# Substitutions in a nanobody designed against the Veg protein from Lactobacillales

Target sequence: MASNIRAIKQVLDQYLGKTLKVTAELGRNRVRESNGVLCETYPSVFIIELGNESSIDRISYSYTDILTKEIVLSYEDEELSF

Starting nanobody, numbered sequentially along the chain: QVQLQESGGGLVQAGGSLRLSCAASGRSVSTYTMGWFRKAPGKEREFVAAINLHLGTIYYADSVKGRFAFSRDNAKNTVYLQMNSLKPEDTAVYYCVAAKYGVIGSSSEDLYDYWGQGTQVTVSS

Here is the predicted structure of the unmutated complex.
Amino acid sequence: MASNIRAIKQVLDQYLGKTLKVTAELGRNRVRESNGVLCETYPSVFIIELGNESSIDRISYSYTDILTKEIVLSYEDEELSF
Amino acid sequence: QVQLQESGGGLVQAGGSLRLSCAASGRSVSTYTMGWFRKAPGKEREFVAAINLHLGTIYYADSVKGRFAFSRDNAKNTVYLQMNSLKPEDTAVYYCVAAKYGVIGSSSEDLYDYWGQGTQVTVSS
Repeated sequence: MASNIRAIKQVLDQYLGKTLKVTAELGRNRVRESNGVLCETYPSVFIIELGNESSIDRISYSYTDILTKEIVLSYEDEELSF
Repeated sequence: QVQLQESGGGLVQAGGSLRLSCAASGRSVSTYTMGWFRKAPGKEREFVAAINLHLGTIYYADSVKGRFAFSRDNAKNTVYLQMNSLKPEDTAVYYCVAAKYGVIGSSSEDLYDYWGQGTQVTVSS
């Protein structure tokens, strides 16, 4: 699993600065779809920036969230494969 | 599912201190953002403070900065808000909140997915 996390980061590094659609499980049968810019990739988390006016909302996600499929990322309507 | 249980509210004289606790159950929240909002009569809900457990960063509203201090105990799935130098304008119901994914530098209510029942804090003059 350590190699899977590193492999996910390596793929996401190619999308720095790109707008991704994030489909996130929130629990209680809720799902949030949002579009945001991949701003940063750290060893264990990556940062998505939502919005761009008077309110800057940034959300951190773990690569584990991708492994558990709690987060699904898409670029230009195509789901990213890891 | 995460359930949030606040405790530590009560009545205190101005200048006094209280420590709020928020215990999370259902799953580990070690990668969540946890925080507090408050609602005073006749006012809209107001962001108080939050800790992004992914990054370890803490954010405070300007009105409480320097008086309130956030801490955590990951082993107990619990966060604490130490409230010092309390003022009558701090009187409110304090709600523990949590976001499954890390929130960074935002006071927007819409990013918090879980809300506790609230605990009353009353500061007398």

All structures and effects here came from comparing computed models of the complex, and none was measured.

## N52D and L111Y

In the starting binder, N52 in CDR2 only grazed target S60, while L111 in CDR3 rested against target D57. Introduced together, N52D and L111Y produced a predicted gain in binding, and this mutant became the parent.

D52 made no lasting contact, but Y111 reached across target L50, D57 and I59, and binder V103 also settled against I59. The larger ring probably covered more of this partly hydrophobic patch, although the two substitutions were not tested separately.

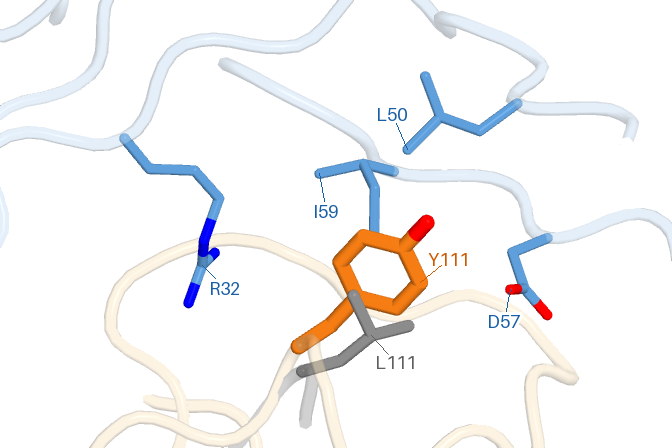
L111Y is shown with the old side chain in gray, the new one in orange, and target R32, L50, D57 and I59 in blue. The close-ups each come from a single predicted structure, whose polar contacts are dashed; the text follows the consensus of the predictions, so the two can differ.

## I104V

Binder I104 in CDR3 lay against target I47, R58 and S60 and made a backbone hydrogen bond with R58. For I104V, predicted binding moved sharply downward.

Valine kept its R58 contacts but no longer reached I47 or S60. Binder H54 also lost target S60 and V103 lost I59, though D52 gained a hydrogen bond to S60. In this parent, removing one methyl group seemed to unsettle the surrounding interface.

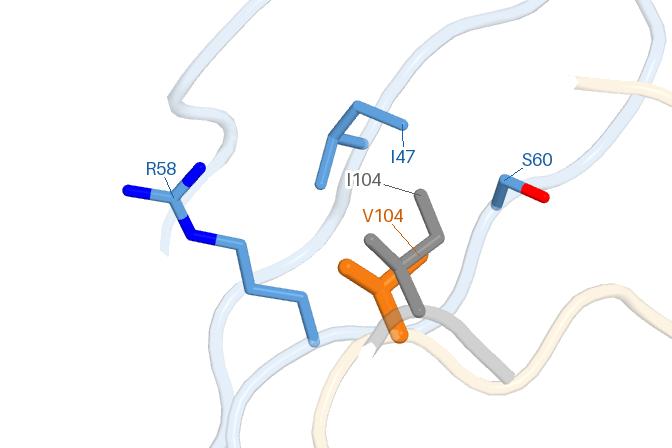
I104V is shown with target I47, R58 and S60.

## I104P, S106G and D113E

Besides I104, this mutant changed CDR3 residues S106, which brushed target D57, and D113, which touched target L26 and formed a salt bridge with R32. The three substitutions were expected to lower affinity greatly.

The model could not place the binder reliably. Proline was a plausible cause, since it lacks the amide hydrogen used in backbone pairing, but the other changes could have contributed.

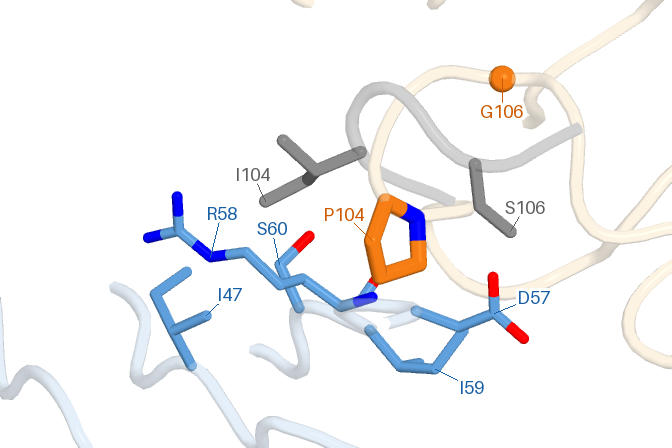
I104P and S106G are overlaid on the earlier design's pose, with target I47, D57, R58, I59 and S60.

## T31D, V103A and Y111E

Binder T31 in CDR1 had no consistent partner, V103 touched target I59, and Y111 covered target L50, D57 and I59. With T31D, V103A and Y111E, the modelled association deteriorated.

D31 stayed uninvolved and A103 still touched I59. E111 formed a salt bridge with target R32 but gave up the tyrosine's contacts, and binder I104 lost its packing against I47 and R58. The new charge pair apparently could not repay the lost nonpolar contact.

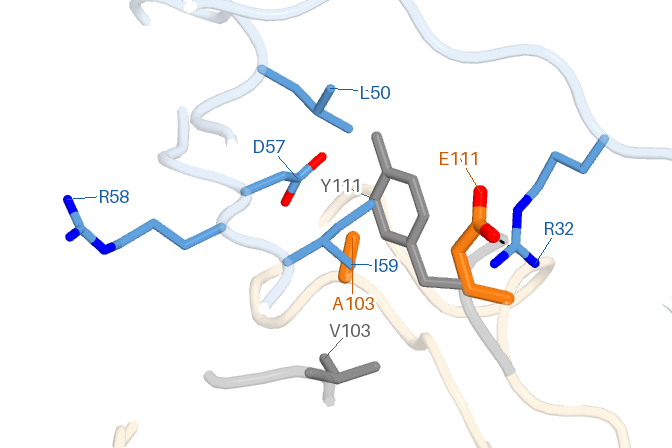
Y111E and V103A are shown with target R32, L50, D57, R58 and I59.

## S106G

Binder S106 made only marginal contact with target D57. The predicted outcome of S106G alone was a gain in binding, and it was carried forward.

Glycine formed no stable contact, so the contacts did not explain the gain. It may have let CDR3 turn more comfortably. The result also made S106G an unlikely culprit in the earlier triple mutant containing it.

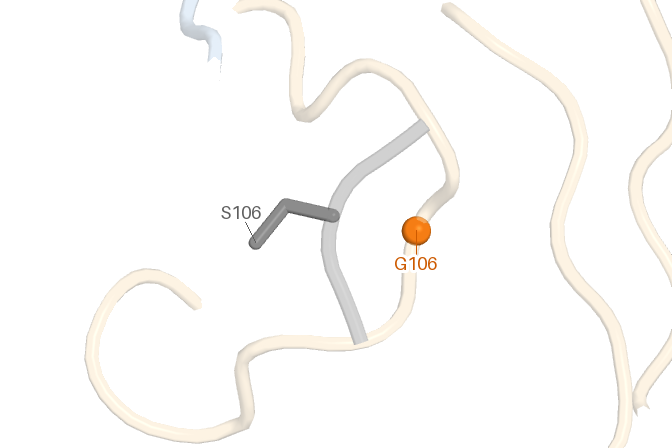
S106G is shown with the old binder overlaid on the new pose and no target residue near enough to draw.

## L53K, K100L and I104V

Binder L53 in CDR2 had no regular partner, K100 in CDR3 formed a salt bridge with target E70, and I104 touched target I47, R58 and S60. Introduced into the parent, these substitutions produced a predicted gain in binding, and all three were kept.

K53 remained free, while L100 traded the salt bridge for hydrophobic contact with target L26. This time V104 reached I47 as well as R58. New hydrogen bonds linked binder D52 to target S60, and the backbones of binder G105 and S107 to target R58 and D57, respectively. The loop seemed to have reseated, suggesting that the effect of valine at 104 depended on its surroundings.

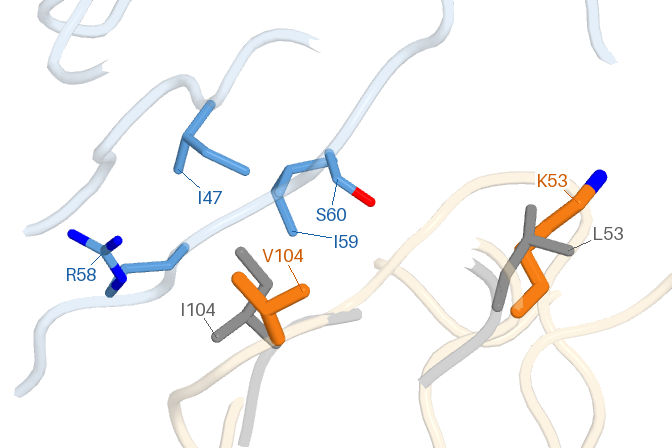
I104V and L53K are shown with target I47, R58, I59 and S60.

## Y101N and G102W

In CDR3, Y101 nestled among target A24, Y61, D65 and I71 and hydrogen bonded to the E25 backbone. Binder G102 paired with the backbone of target S60. For Y101N with G102W, predicted binding went steeply downward.

No dependable complex emerged. Removing the ring and adding bulk at a close backbone contact could each have been disruptive.

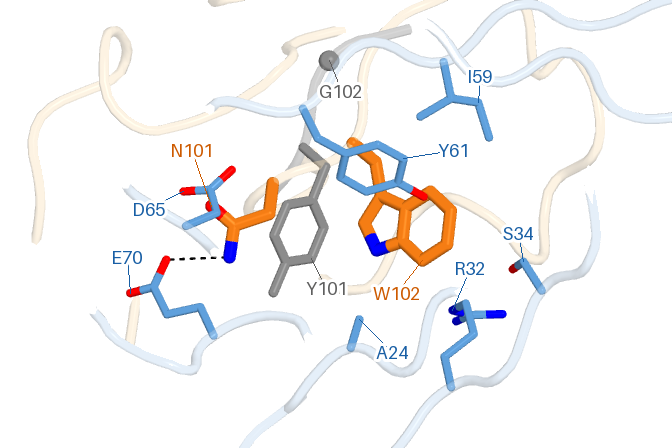
Y101N and G102W are shown with target A24, R32, S34, I59, Y61, D65 and E70.

## Y101Q, V104T and S108G

Here Y101 changed alongside binder V104, which touched target I47 and R58, and S108, whose backbone hydrogen bonded to target D57. This set was expected to lower affinity.

Q101 touched target L26 and hydrogen bonded to R32 and Y61, but left A24, D65 and I71. T104 kept the backbone pairing with R58 without the valine's packing, and G108 kept the D57 bond. Extra hydrogen bonds seemed a poor substitute for hydrophobic contact here.

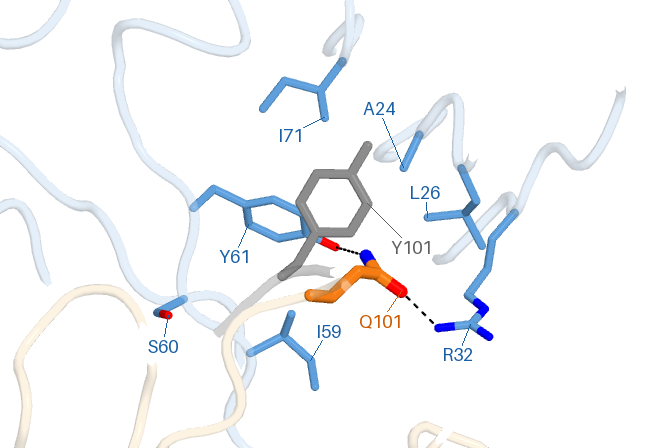
Y101Q is shown with target A24, L26, R32, I59, S60, Y61 and I71.

## D52G, L55M and D113T

In CDR2, D52 hydrogen bonded to target S60 and L55 skimmed target V45. Binder D113 held the salt bridge with target R32. With all three replaced, the modelled association deteriorated severely.

G52 lost its partner, M55 met target Y42, and T113 touched target R28 and hydrogen bonded to the L26 backbone. Losing both aspartate interactions probably outweighed these additions, though their separate costs were unknown.

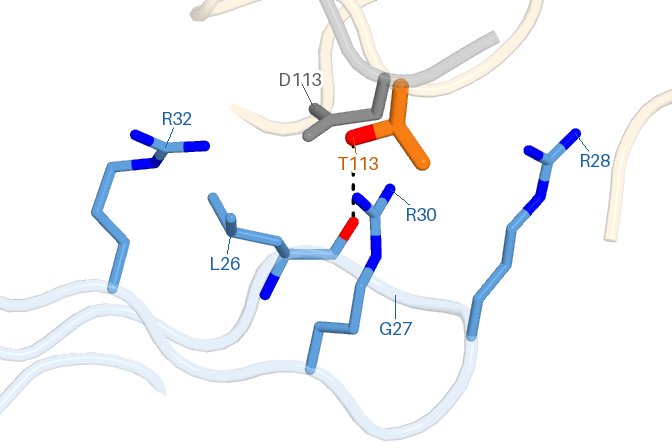
D113T is shown with target L26, G27, R28, R30 and R32.

## L100N

Binder L100 leaned against target L26. The predicted outcome of L100N was a loss of binding.

Asparagine hardly reached L26, and a new hydrogen bond from binder Y101 to the target E70 backbone did not compensate. Since the two side chains are similar in size, this pointed to a preference for a nonpolar one beside L26.

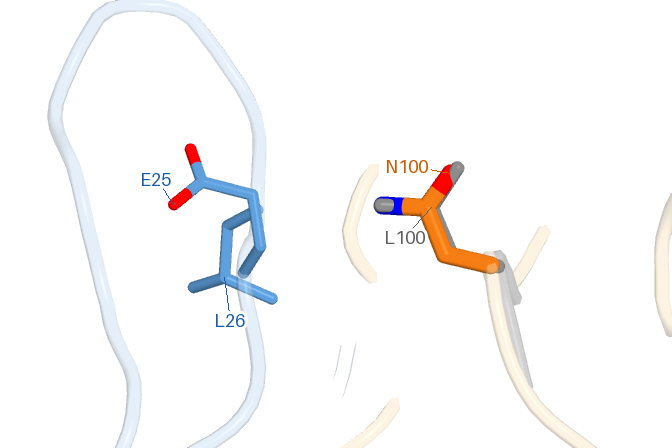
L100N is shown with target E25 and L26.

## D52P, L100D and Y111L

In the parent, D52 bonded to target S60, L100 touched target L26, and Y111 spanned target R32, L50, D57 and I59. Introduced together, the substitutions produced a predicted loss in binding.

P52 lost the hydrogen bond, D100 scarcely met L26, and L111 retained only D57 and I59. Each position gave up contact, so the cost was plausibly shared.

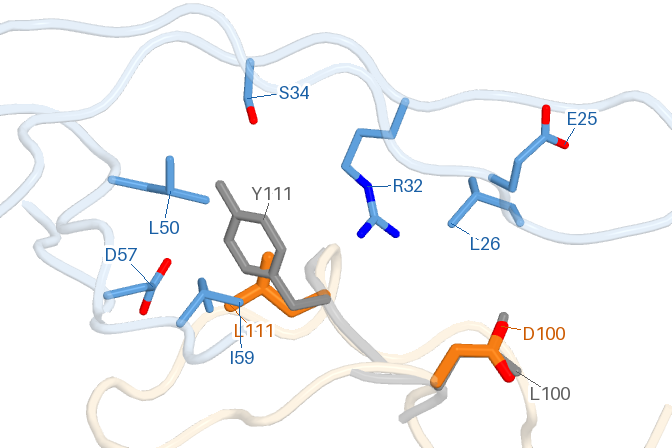
Y111L and L100D are shown with target E25, L26, R32, S34, L50, D57 and I59.

## G102V

Binder G102 was hydrogen bonded to target S60, backbone to backbone. For G102V alone, predicted binding turned sharply downward.

The model found no convincing way to dock this mutant. Glycine probably allowed a close approach or backbone shape that a branched side chain could not.

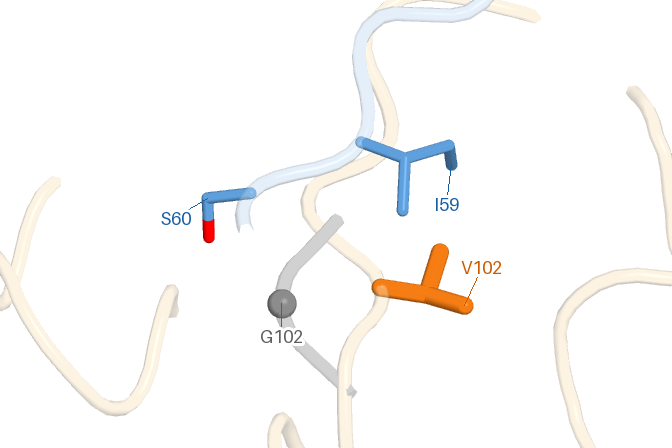
G102V is overlaid on the earlier design's pose, with target I59 and S60.

## S107R

Binder S107 in CDR3 hydrogen bonded to target D57 through its backbone. S107R was expected to leave affinity about the same, and the parent was retained.

Arginine kept that bond without forming a salt bridge. The side chain apparently mattered little for a contact made by the main chain.

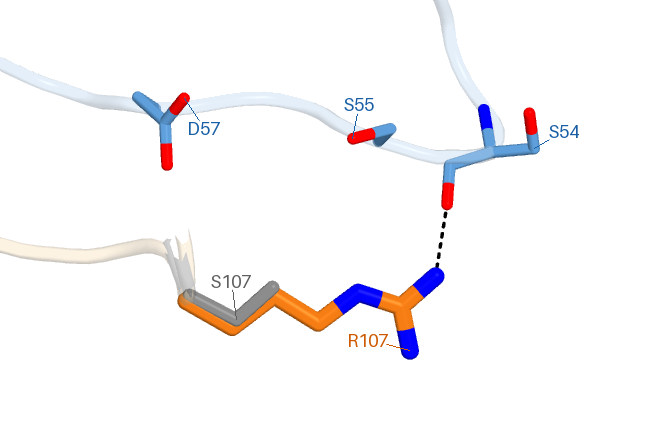
S107R is shown with target S54, S55 and D57.

## G102W and S108R

Binder G102 and S108 both used their backbones, bonding to target S60 and D57, respectively. With G102W and S108R, the modelled association deteriorated drastically.

No trustworthy binding arrangement was found. Given the G102V result, tryptophan was the likelier cause, and little could be concluded about S108R.

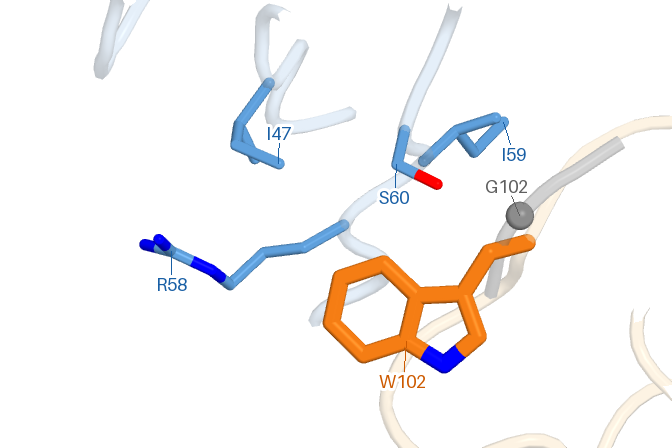
G102W is shown with target I47, R58, I59 and S60.

## D52L, G102I and G106N

Binder D52 and G102 both hydrogen bonded to target S60, while G106 lightly touched target I56 and D57. The predicted outcome of replacing all three was a large loss of binding.

Again the binder's placement was uncertain. Crowding at 102 could have been enough, although the other changes may have added to it.

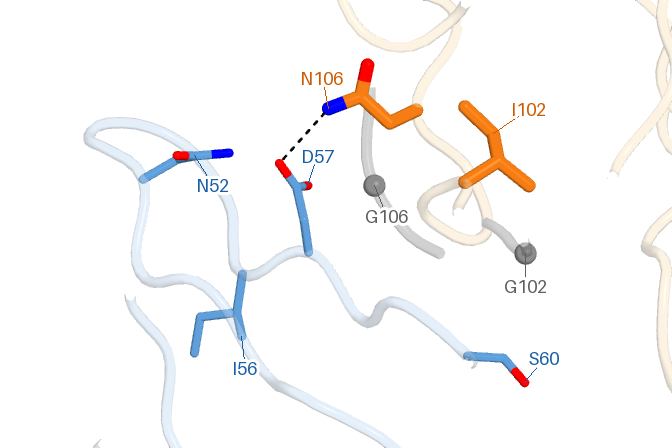
G102I and G106N are shown with target N52, I56, D57 and S60.

## L55T and G105P

Binder L55 sat at the edge of target V45, and G105 in CDR3 paired with the target R58 backbone. Introduced into the parent, L55T and G105P produced a large predicted loss in binding.

T55 had no stable partner. P105 touched R58 but lost the backbone bond, while binder V104 lost I47 and S107 lost D57. Proline's missing amide hydrogen and rigid ring probably disturbed the pairing along this stretch.

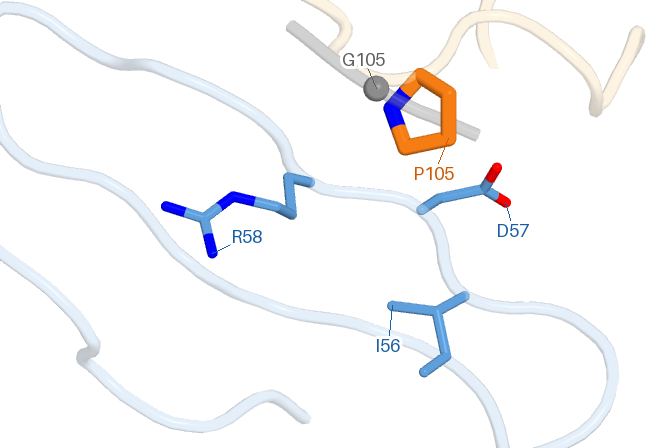
G105P is shown with target I56, D57 and R58.

## G105V, S108N and Y111W

The backbones of binder G105 and S108 bonded to target R58 and D57, respectively, and Y111 covered target R32, L50, D57 and I59. With these three substitutions, predicted binding moved upward, and the mutant became the parent.

V105 kept the backbone bond and added side-chain contact with R58. W111 covered the same patch as tyrosine and also hydrogen bonded to D57. These additions probably outweighed N108's faint hold on D57 and the loss of binder V104's contact with I47 and S107's with D57, but no substitution was isolated.

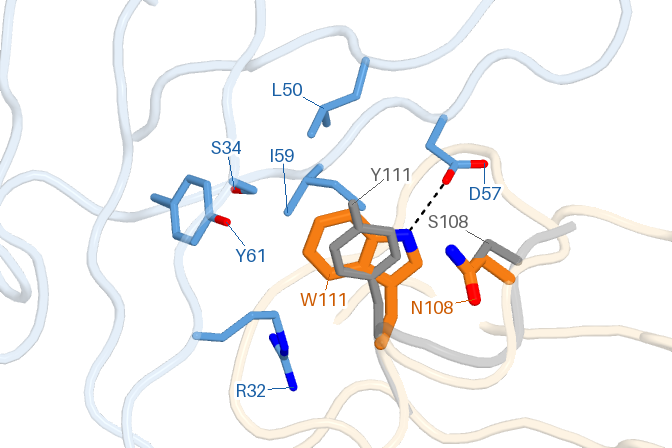
Y111W and S108N are shown with target R32, S34, L50, D57, I59 and Y61.

## D52G, Y101H and V105L

Binder D52 bonded to target S60, Y101 sat among target A24, E25, Y61, D65 and I71, and V105 lay along target R58. This combination was expected to lower affinity substantially.

L105 preserved the R58 contacts, but G52 lost S60. H101 kept A24, Y61 and the bond to E25 without reaching D65 or I71. The smaller ring and the missing aspartate were the likeliest causes.

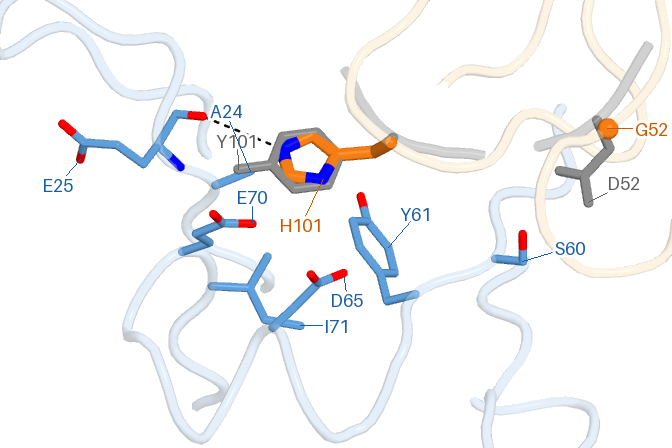
Y101H and D52G are shown with target A24, E25, S60, Y61, D65, E70 and I71.

## D110Y

Binder D110 in CDR3 hydrogen bonded to target R32 through its backbone. With D110Y, the modelled association held about level, and the substitution was not kept.

Tyrosine preserved that bond, lay against R32 and bonded to the target E33 backbone, while binder W111 gained target S34. Why these extra contacts brought no benefit was unclear.

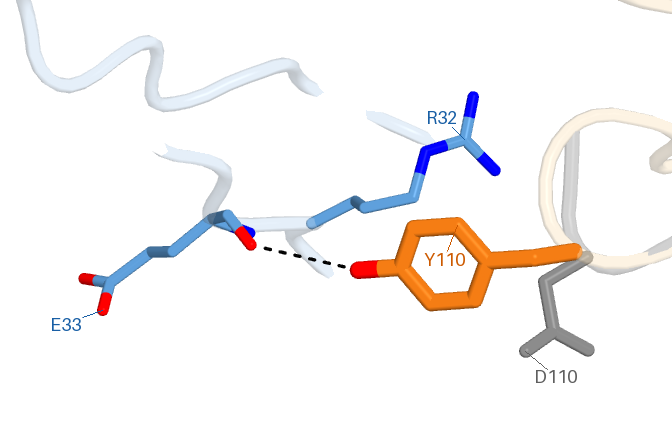
D110Y is shown with target R32 and E33.

## The final design and what this target favors

The best design came from the G105V, S108N and Y111W mutant. Relative to the start it carried N52D, L53K, K100L, I104V, G105V, S106G, S108N and L111W. Its interface was confidently modelled and its predicted binding was far better.

Final sequence: QVQLQESGGGLVQAGGSLRLSCAASGRSVSTYTMGWFRKAPGKEREFVAAIDKHLGTIYYADSVKGRFAFSRDNAKNTVYLQMNSLKPEDTAVYYCVAALYGVVVGSNEDWYDYWGQGTQVTVSS

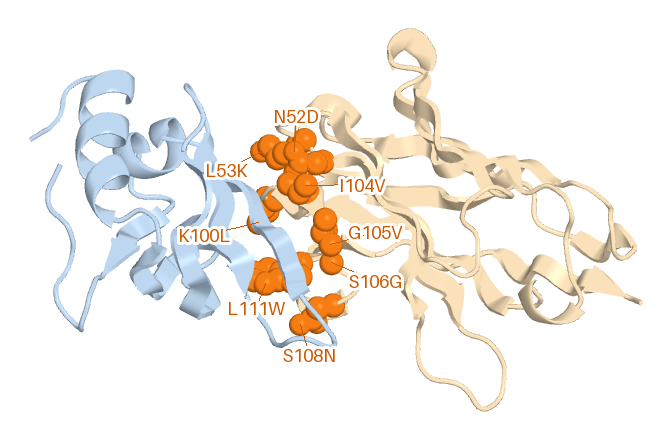
The final complex is shown with the target in pale blue, the binder in pale orange, and side chains that differ from the start as orange spheres.

The predictions favored a CDR3 whose backbone paired with target R58 and S60 through binder positions 102, 104 and 105. Position 102 wanted glycine, and V103 and V105 added nonpolar contact with target I59 and R58. Isoleucine or valine could serve at 104, depending on context, and glycine beat serine at 106.

Around that stretch, the models favored leucine at 100 against target L26, tyrosine at 101 among target A24, Y61, D65 and I71, and a large aromatic at 111 over target R32, L50, D57 and I59. The best design also used D52 and H54 at target S60, and D113 opposite target R32. Support for 52, 101, 111 and 113 came only from combined substitutions.

The predictions argued against bulk at 102, proline at 104 or 105, polar replacements at 100, smaller residues at 101 or 111, and giving up the aspartates at 52 and 113. Larger side chains at 107 and 110 were tolerated but brought no predicted gain.